Q: The target is a fungal BolA-like protein: MFRTALRPPGRRWLSVAMDSYEQKIFDKLQAQFEPTKLEVKDVSGGCGSMFAILVESNKFKGIPMIKQHRLVNEVLKDDIAQWHGIQLRTKAA

The starting design is an antibody Fv: VH: QVQLVQSGAEVKKPGASVKVSCKGSGYTFLDYIIHWVRQAPGQRLEWIGEIMVILEATKYNQKFKGRVTLTVDISASTAYMELSSLRSEDTAVYYCARRDLRNPDNLGMDIWGQGTLVTVSS VL: DVVMTQSPLSLPVTPGEPASISCRSSQSLLDSNGISLLNWYLQKPGQSPQLLIYGASNRASGVPDRFSGSGSGTDFTLKISRVEAEDVGVYYCMQMLVLSRTFGQGTKVEIK

The two are predicted to dock like this:
């Protein structure tokens, strides 16, 4: 086995690397919107190319949903430029 | 029935602008990316750009940078492509096409508009 | 830009025969999960393009099982196990890995 002689079983764990970019996105949204609820998950299988995002914030009060989405785009513009898609939900807290 | 219906053919002079519309129906417009693709007579398909409807976030083919603008009117479920400073080589059929914004497993453009012929001649 | 090269550019066929179309990219189309971001489209005469294959090998909804895609990285193949008269048109491969998105030159399939 040589690959198989003294090696641990199976595949490598990838979760640490994937979580760090998720955390970067999370931190940007946390800083900008001070949300009451925030969820960020890479739904591209760790590729960092598609995210599911929920942002609930008092800063969205009185703002139409379309404008809430534009605010998220402003914060994440450089990241979104690299993504293939997004599952976005915004809500006023 | 899911459809993308585009505005009619346009005849323009060099230096003018054209704005092509693409109205979606039968599906949730916010869940999609709208791509724009053109085909000059006898030529291959050429990607112009795309817009993520929910974010109004755009990406452009660098070949068209500064001359193309992609927009949406979400309340009308309509995407627009405006191409300025037209040249004779911009004569083509212009297509819109949708791609599921939320599906990480399928990046295909599954529904296309009927195409809009734009003719640029002096 | 990623250059997509198709072969052959013209493919006359007899109905009932198999057909095979090659697409090669100037760089790997693999994403970090090992999925090749390569789509195939058919443009029938006078029609808009229609999606046949996504992710190199997955048939789109409603596409007959005589169409199959294979390949990975830089070399891709679309096969039609038995060509029907309705399969005539121009077939395009398209890469979705990087901007700008790019198409191959097209392969015109005609009945001989």
């Amino acid at each position: 086995m040589f690959r198989t002689a003294l090696r641990p079983p199976g595949r490598r764990w990838l979760s640490v690397a994937m979580d760090s970019y998720e955390q970067k996105i999370f931190d940007k949204l946390q800083a900008q919107f001070e949300p009451t609820k925030l969820e960020v998950k890479d739904v591209s299988g760790g590729c960092g190319s598609m995210f599911a995002i929920l942002v609930e914030s008092n800063k969205f009060k009185g703002i139409p949903m379309i404008k809430q989405h534009r605010l998220v785009n402003e914060v994440l513009k450089d990241d979104i430029a690299q993504w293939h898609g997004i599952q976005l939900r915004t809500k006023a807290a | 029935q899911v459809q993308l219906v585009q505005s009619g053919a346009e005849v323009k002079k060099p230096g003018a602008s054209v704005k092509v519309s693409c109205k979606g129906s039968g599906y949730t417009f916010l869940d999609y990316i709208i791509h724009w693709v053109r085909q000059a007579p006898g030529q291959r398909l050429e990607w112009i750009g795309e817009i993520m409807v929910i974010l109004e976030a755009t990406k452009y083919n660098q070949k068209f940078k500064g001359r193309v603008t992609l927009t949406v009117d979400i309340s009308a479920s309509t995407a627009y492509m405006e191409l300025s400073s037209l040249r004779s080589e911009d004569t083509a059929v212009y297509y819109c096409a949708r791609r599921d914004l939320r599906n990480p497993d399928n990046l295909g453009m599954d529904i296309w508009g009927q195409g809009t012929l734009v003719t640029v001649s002096s | 830009d990623v250059v997509m090269t198709q072969s052959p550019l013209s493919l006359p066929v007899t109905p009932g025969e198999p057909a095979s179309i090659s697409c090669r990219s100037s760089q790997s189309l693999l994403d970090s999960n090992g999925i090749s971001l390569l789509n195939w489209y058919l443009q029938k005469p006078g029609q808009s393009p229609q999606l046949l294959i996504y992710g190199a090998s997955n048939r789109a909804s409603g596409v007959p099982d005589r169409f199959s895609g294979s390949g990975s990285g830089t070399d891709f193949t679309l096969k039609i196990s038995r060509v029907e008269a309705e399969d005539v048109g121009v077939y395009y491969c398209m890469q979705m890995l990087v901007l700008s998105r790019t198409f191959g030159q097209g392969t015109k399939v005609e009945i001989k």

How does it sit on the target?

A: All structures and outcomes here are computed, and none is measured. Numbering runs sequentially along each chain, with H: and L: marking the binder's heavy and light chains and target residues left unprefixed.

CDR-H3 lies along a target strand. H:L101 pairs backbone to backbone with I86, H:R102 meets Q87, and H:R99 and H:L107 hold the adjoining loop at H84. CDR-H2 covers the helices, with H:I54 against H69, H:L55 among N73, I80 and the strand's I86, and H:E56 in a salt bridge with R70. CDR-L1 meets the loop from S44 to C47.

Q: Is L:V98P, in CDR-L3, tolerated without loss of affinity?

A: Yes, and predicted affinity even improves. The valine has no steady contact, whereas proline rests against Q82 and H84. Its rigid ring may also steady the binder's loop. This mutant becomes the working design.

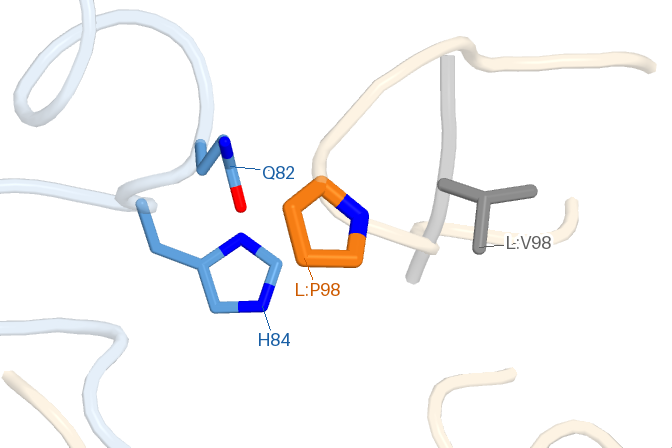
L:V98P beside Q82 and H84, with the old side chain gray, the new one orange and target residues blue. The close-ups each come from a single predicted structure, whose polar contacts are dashed; a bond that most other predictions lack is treated as absent in the text.

Q: Is H:R99K, in CDR-H3, positive, negative or null for affinity?

A: Strongly negative, by prediction. Arginine hydrogen-bonds to the H84 backbone, and the lysine mutant cannot be placed reliably. Charge alone seems insufficient, so arginine's reach or its flat, hydrogen-bonding tip may matter. Arginine stays.

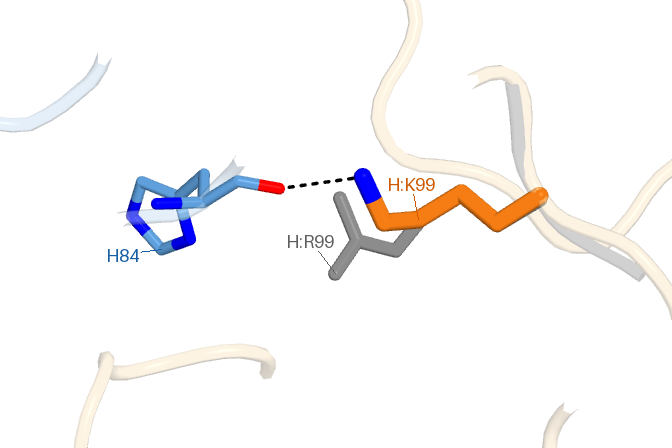
H:R99K beside target H84.

Q: Does H:L107I, also in CDR-H3, weaken or strengthen the association?

A: It is predicted to weaken it greatly. Leucine lies against H84, while isoleucine leaves the binding geometry uncertain. Branching closer to the backbone may spoil a close fit, and leucine is kept.

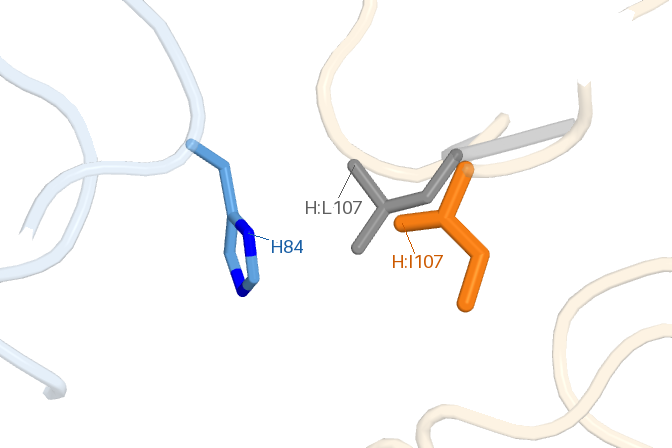
H:L107I laid onto the earlier design's pose, beside H84.

Q: Which binds more tightly, the CDR-H3 mutant H:N103L or the working design?

A: The working design, in the prediction. Either residue only grazes M50. The mutant gains contacts elsewhere, including H:M52 with G85 and H:L55 with H69, so the contacts do not explain the decline.

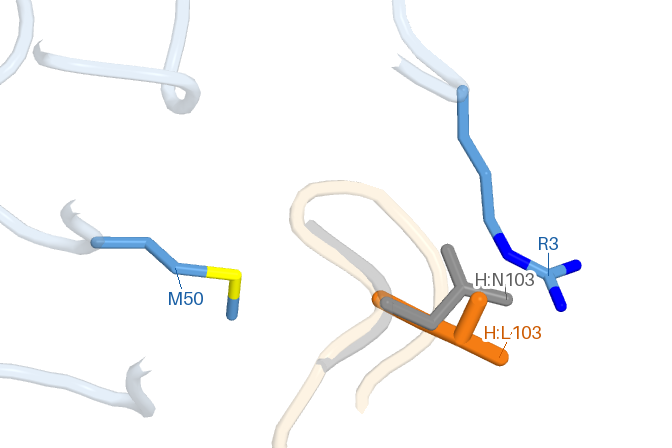
H:N103L with target R3 and M50.

Q: Is L:M96S, in CDR-L3, tolerated?

A: Yes, with predicted affinity about unchanged. Both side chains scarcely reach H84. Hydrogen bonds from H:L55 to N73 and from L:R101 to H84 disappear at no evident cost. The working design keeps methionine.

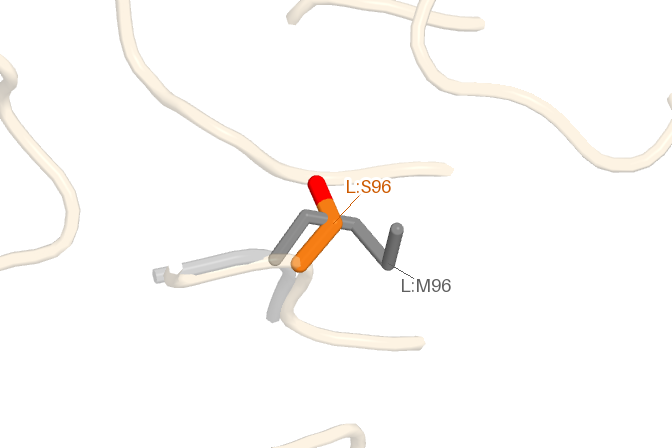
L:M96S, with no target residue near enough to draw.

Q: How does its neighbor L:L97W rate for affinity?

A: Negative, the prediction suggests, so leucine stays. It only brushes H84, and the tryptophan mutant has no dependable placement. The large ring may disturb CDR-L3 or its neighbors.

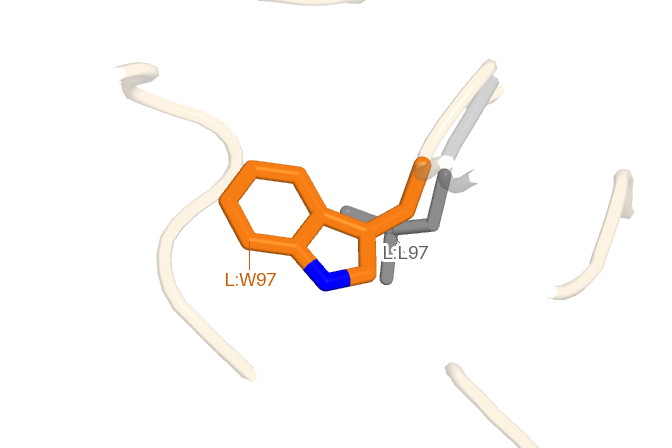
L:L97W, with no target residue within drawing range.

Q: Does H:I33Y, in CDR-H1, strengthen or weaken binding?

A: It weakens modelled binding severely and is set aside. Isoleucine makes only glancing contact with H84, yet with tyrosine the complex becomes uncertain. There may be too little room for an aromatic ring.

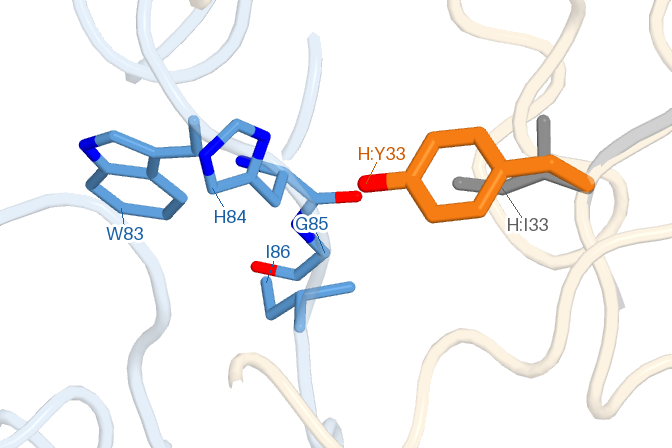
H:I33Y laid onto the earlier design's pose, with W83, H84, G85 and I86.

Q: Between H:L55Q, in CDR-H2, and the working design, which binds more tightly?

A: The working design is expected to. Leucine nestles against N73, I80 and I86 and makes a backbone hydrogen bond to N73, but glutamine keeps only the I86 contact. Elsewhere H:I54 gains M65, while H:I74 loses I66 and H:K59 loses its bond to the A81 backbone. A polar amide probably suits this isoleucine-lined patch poorly.

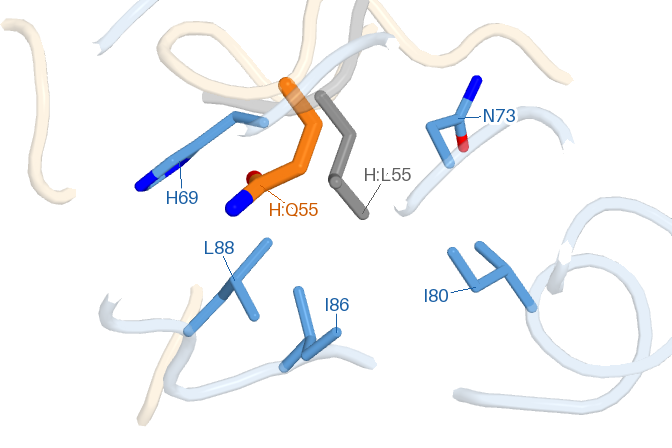
H:L55Q among H69, N73, I80, I86 and L88.

Q: Can CDR-L3 take L:M96N without losing affinity?

A: Yes, and computed affinity rises. Asparagine, like methionine, hardly reaches H84. H:I54 gains a backbone hydrogen bond to H69, while the bonds from H:L55 to N73 and L:R101 to H84 go, as does the contact of L:S32 with C47. These shifts do not clearly explain the gain. L:M96N joins the working design.

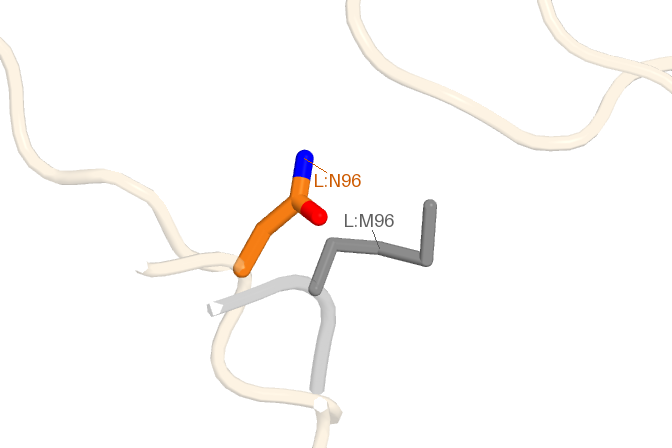
L:M96N, with no target residue close enough to show.

Q: Is H:L55D, in CDR-H2, positive, negative or null?

A: Heavily negative for predicted affinity. Leucine contacts N73, I80 and I86, whereas aspartate yields no trustworthy arrangement. Burying a charge against two isoleucines is likely costly, consistent with the milder loss from neutral glutamine. Leucine remains.

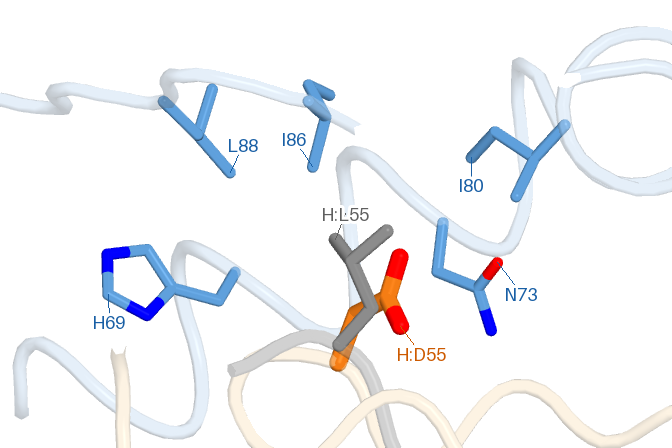
H:L55D laid onto the earlier design's pose, near N73, I80 and I86.

Q: Does H:L101S, in CDR-H3, weaken or strengthen the association?

A: It is predicted to strengthen it greatly. Leucine presses against G85 and I86 and shares a backbone hydrogen bond with I86. Serine gives up the packing but keeps that bond, while H:L55 regains its bond to N73 and L:S32 its contact with C47. A smaller side chain may let the whole binder seat better against the strand. The mutation is carried forward.

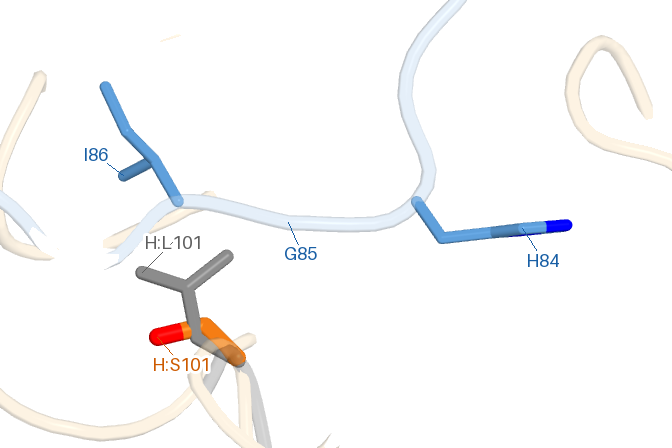
H:L101S alongside H84, G85 and I86.

Q: Compare L:N33Y, in CDR-L1, with this working design. Which holds the target more tightly?

A: The working design, as modelled. Asparagine hydrogen-bonds to the S44 backbone and touches G45 and C47. Tyrosine touches all three and bonds to the G45 backbone instead. This glycine-rich loop may be better matched by the compact amide.

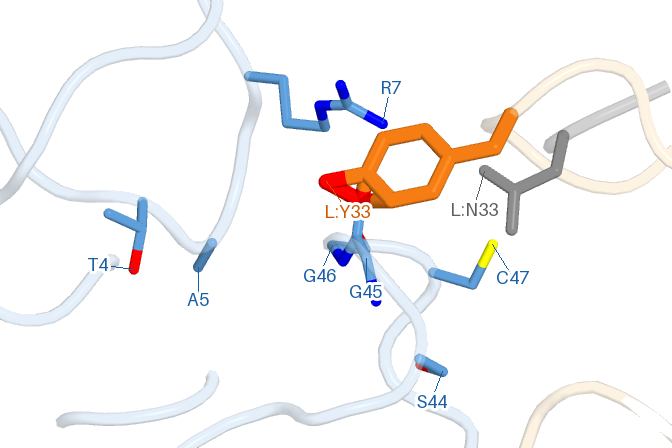
L:N33Y by the S44 to C47 loop, with T4, A5 and R7.

Q: Is H:R99L, in CDR-H3, tolerated?

A: No, predicted affinity drops, and arginine is retained. Leucine loses the bond to the H84 backbone and finds no stable contact. H:N106 picks up H84, but H:L107 lets go of it, and CDR-L1 loses contacts with G45 and C47. As with lysine, arginine's particular hydrogen-bonding geometry seems to be missed.

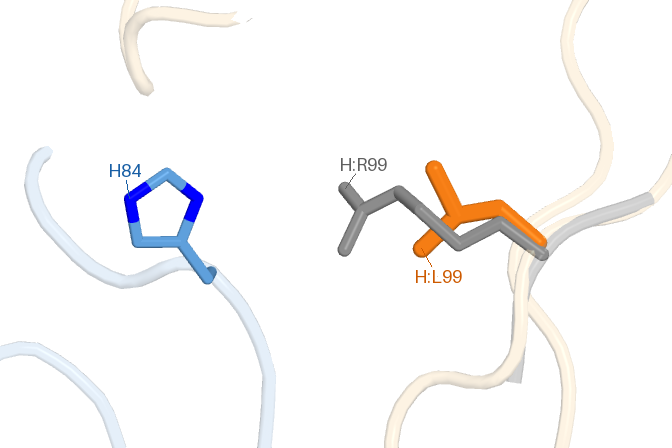
H:R99L next to target H84.

Q: How does H:P104L, in the same loop, rate?

A: Negative for computed affinity, so proline stays. It sits against V43 and M50, whereas leucine meets S44 and M50, and L:N33 loses G45. Proline may hold the loop in a shape that suits this surface.

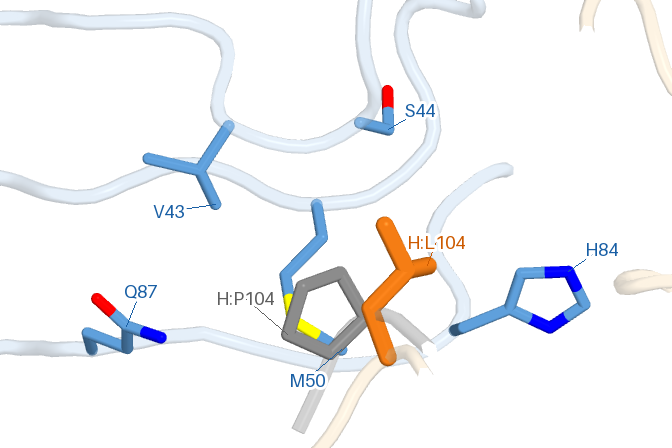
H:P104L with V43, S44, M50, H84 and Q87.

Q: Does H:R102W, also in CDR-H3, strengthen or weaken binding?

A: It sharply weakens predicted binding and is not kept. Tryptophan preserves arginine's packing and backbone hydrogen bond with Q87 and adds a contact with R3, while H:I54 gains L88. The contacts do not account for the loss, though added bulk or the missing charge might.

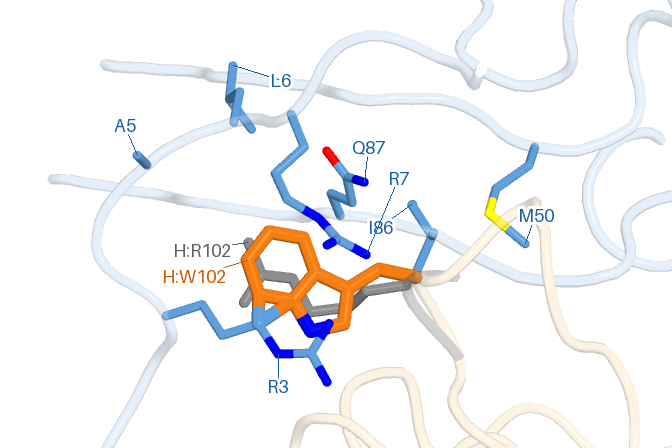
H:R102W with the old binder laid onto the new pose, near R3, M50, I86 and Q87.

Q: Which binds more tightly, H:L55I in CDR-H2 or the working design?

A: The prediction favors the working design. Isoleucine keeps I80 and N73, including the backbone bond, but trades I86 for H69. CDR-L1 also loses contacts with G45 and C47. Together with glutamine and aspartate, this suggests the site needs leucine's shape as well as its nonpolar character.

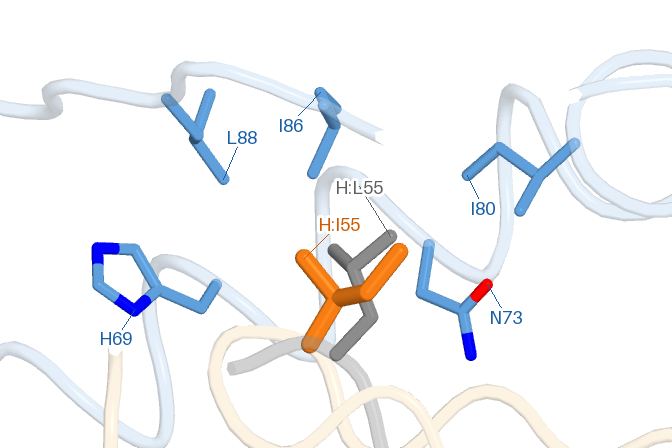
H:L55I among H69, N73, I80, I86 and L88.

Q: Is the adjacent H:I54Y tolerated without loss of affinity?

A: No, a large loss is predicted, and isoleucine stays. It lies against H69 and makes a backbone hydrogen bond to it, while the tyrosine mutant cannot be positioned with confidence. The ring may be too large to fit beside the helix.

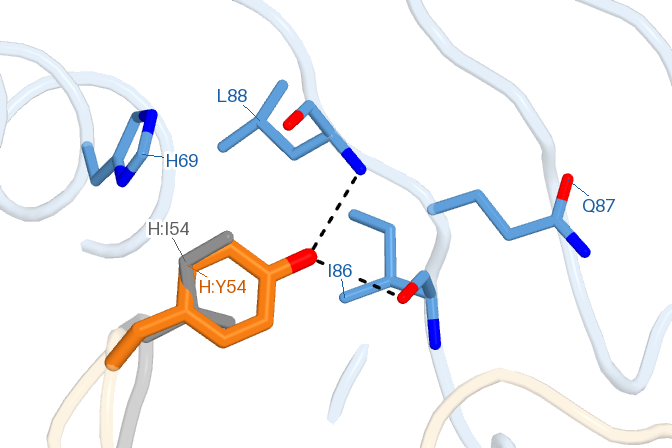
H:I54Y with H69, I86, Q87 and L88.

Q: Is L:N96L, in CDR-L3, positive, negative or null?

A: Null, as far as predicted affinity shows. Both residues merely skim H84, and asparagine is kept. Since serine matches methionine and leucine matches asparagine, neither size nor polarity gives a simple rule here.

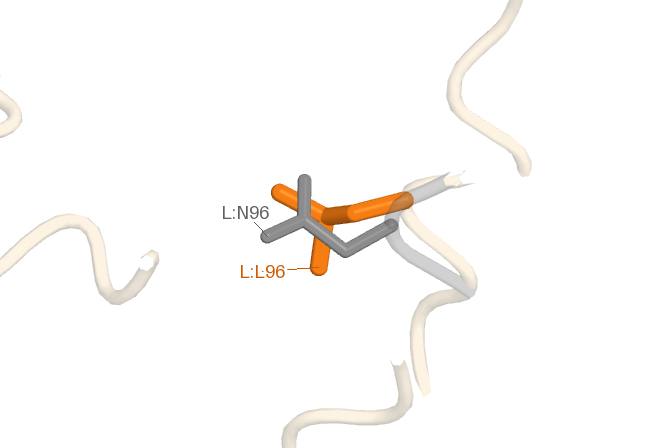
L:N96L, with no target residue near enough to appear.

Q: Which design is best overall?

A: The one carrying L:V98P, L:M96N and H:L101S. It is predicted to bind far better than the starting design, and its interface is modelled with confidence.

Its sequence is: VH: QVQLVQSGAEVKKPGASVKVSCKGSGYTFLDYIIHWVRQAPGQRLEWIGEIMVILEATKYNQKFKGRVTLTVDISASTAYMELSSLRSEDTAVYYCARRDSRNPDNLGMDIWGQGTLVTVSS VL: DVVMTQSPLSLPVTPGEPASISCRSSQSLLDSNGISLLNWYLQKPGQSPQLLIYGASNRASGVPDRFSGSGSGTDFTLKISRVEAEDVGVYYCMQNLPLSRTFGQGTKVEIK

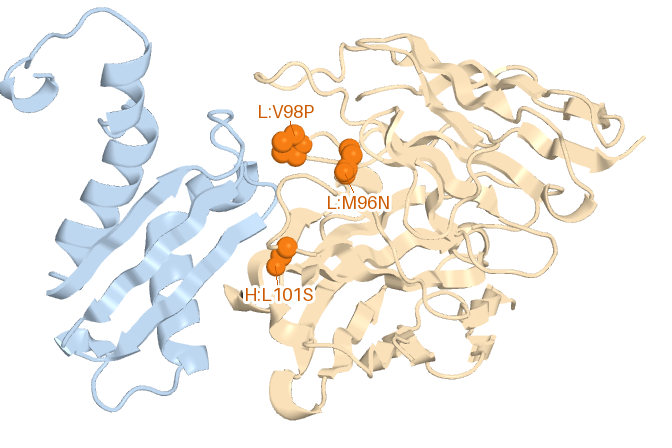
The whole final complex, with the target pale blue, the binder pale orange and the side chains that differ from the start as orange spheres.

Q: What does this target want from a binder?

A: Along the strand, the predictions favor backbone hydrogen bonds to I86 and Q87, with a small serine at H:101 and arginine at H:102. Around H84 they favor arginine at H:99 to bond to the backbone, with leucine at H:107 and proline at L:98 for packing. On the helical side, they favor aliphatic residues of the right shape, H:I54 against H69 and H:L55 between I80 and I86. Proline at H:104 suits V43 and M50, and a compact asparagine at L:33 suits the S44 to C47 loop. Asparagine or leucine serves at L:96, with little direct contact. The salt bridge from H:E56 to R70 persists, though no mutant tests it.

The predictions disfavor polar or charged residues at H:55, and large aromatics at H:33, H:54, H:102, L:33 and L:97. Even conservative swaps at H:55, H:99 and H:107 cost predicted affinity, so precise fit appears to matter more than added contact.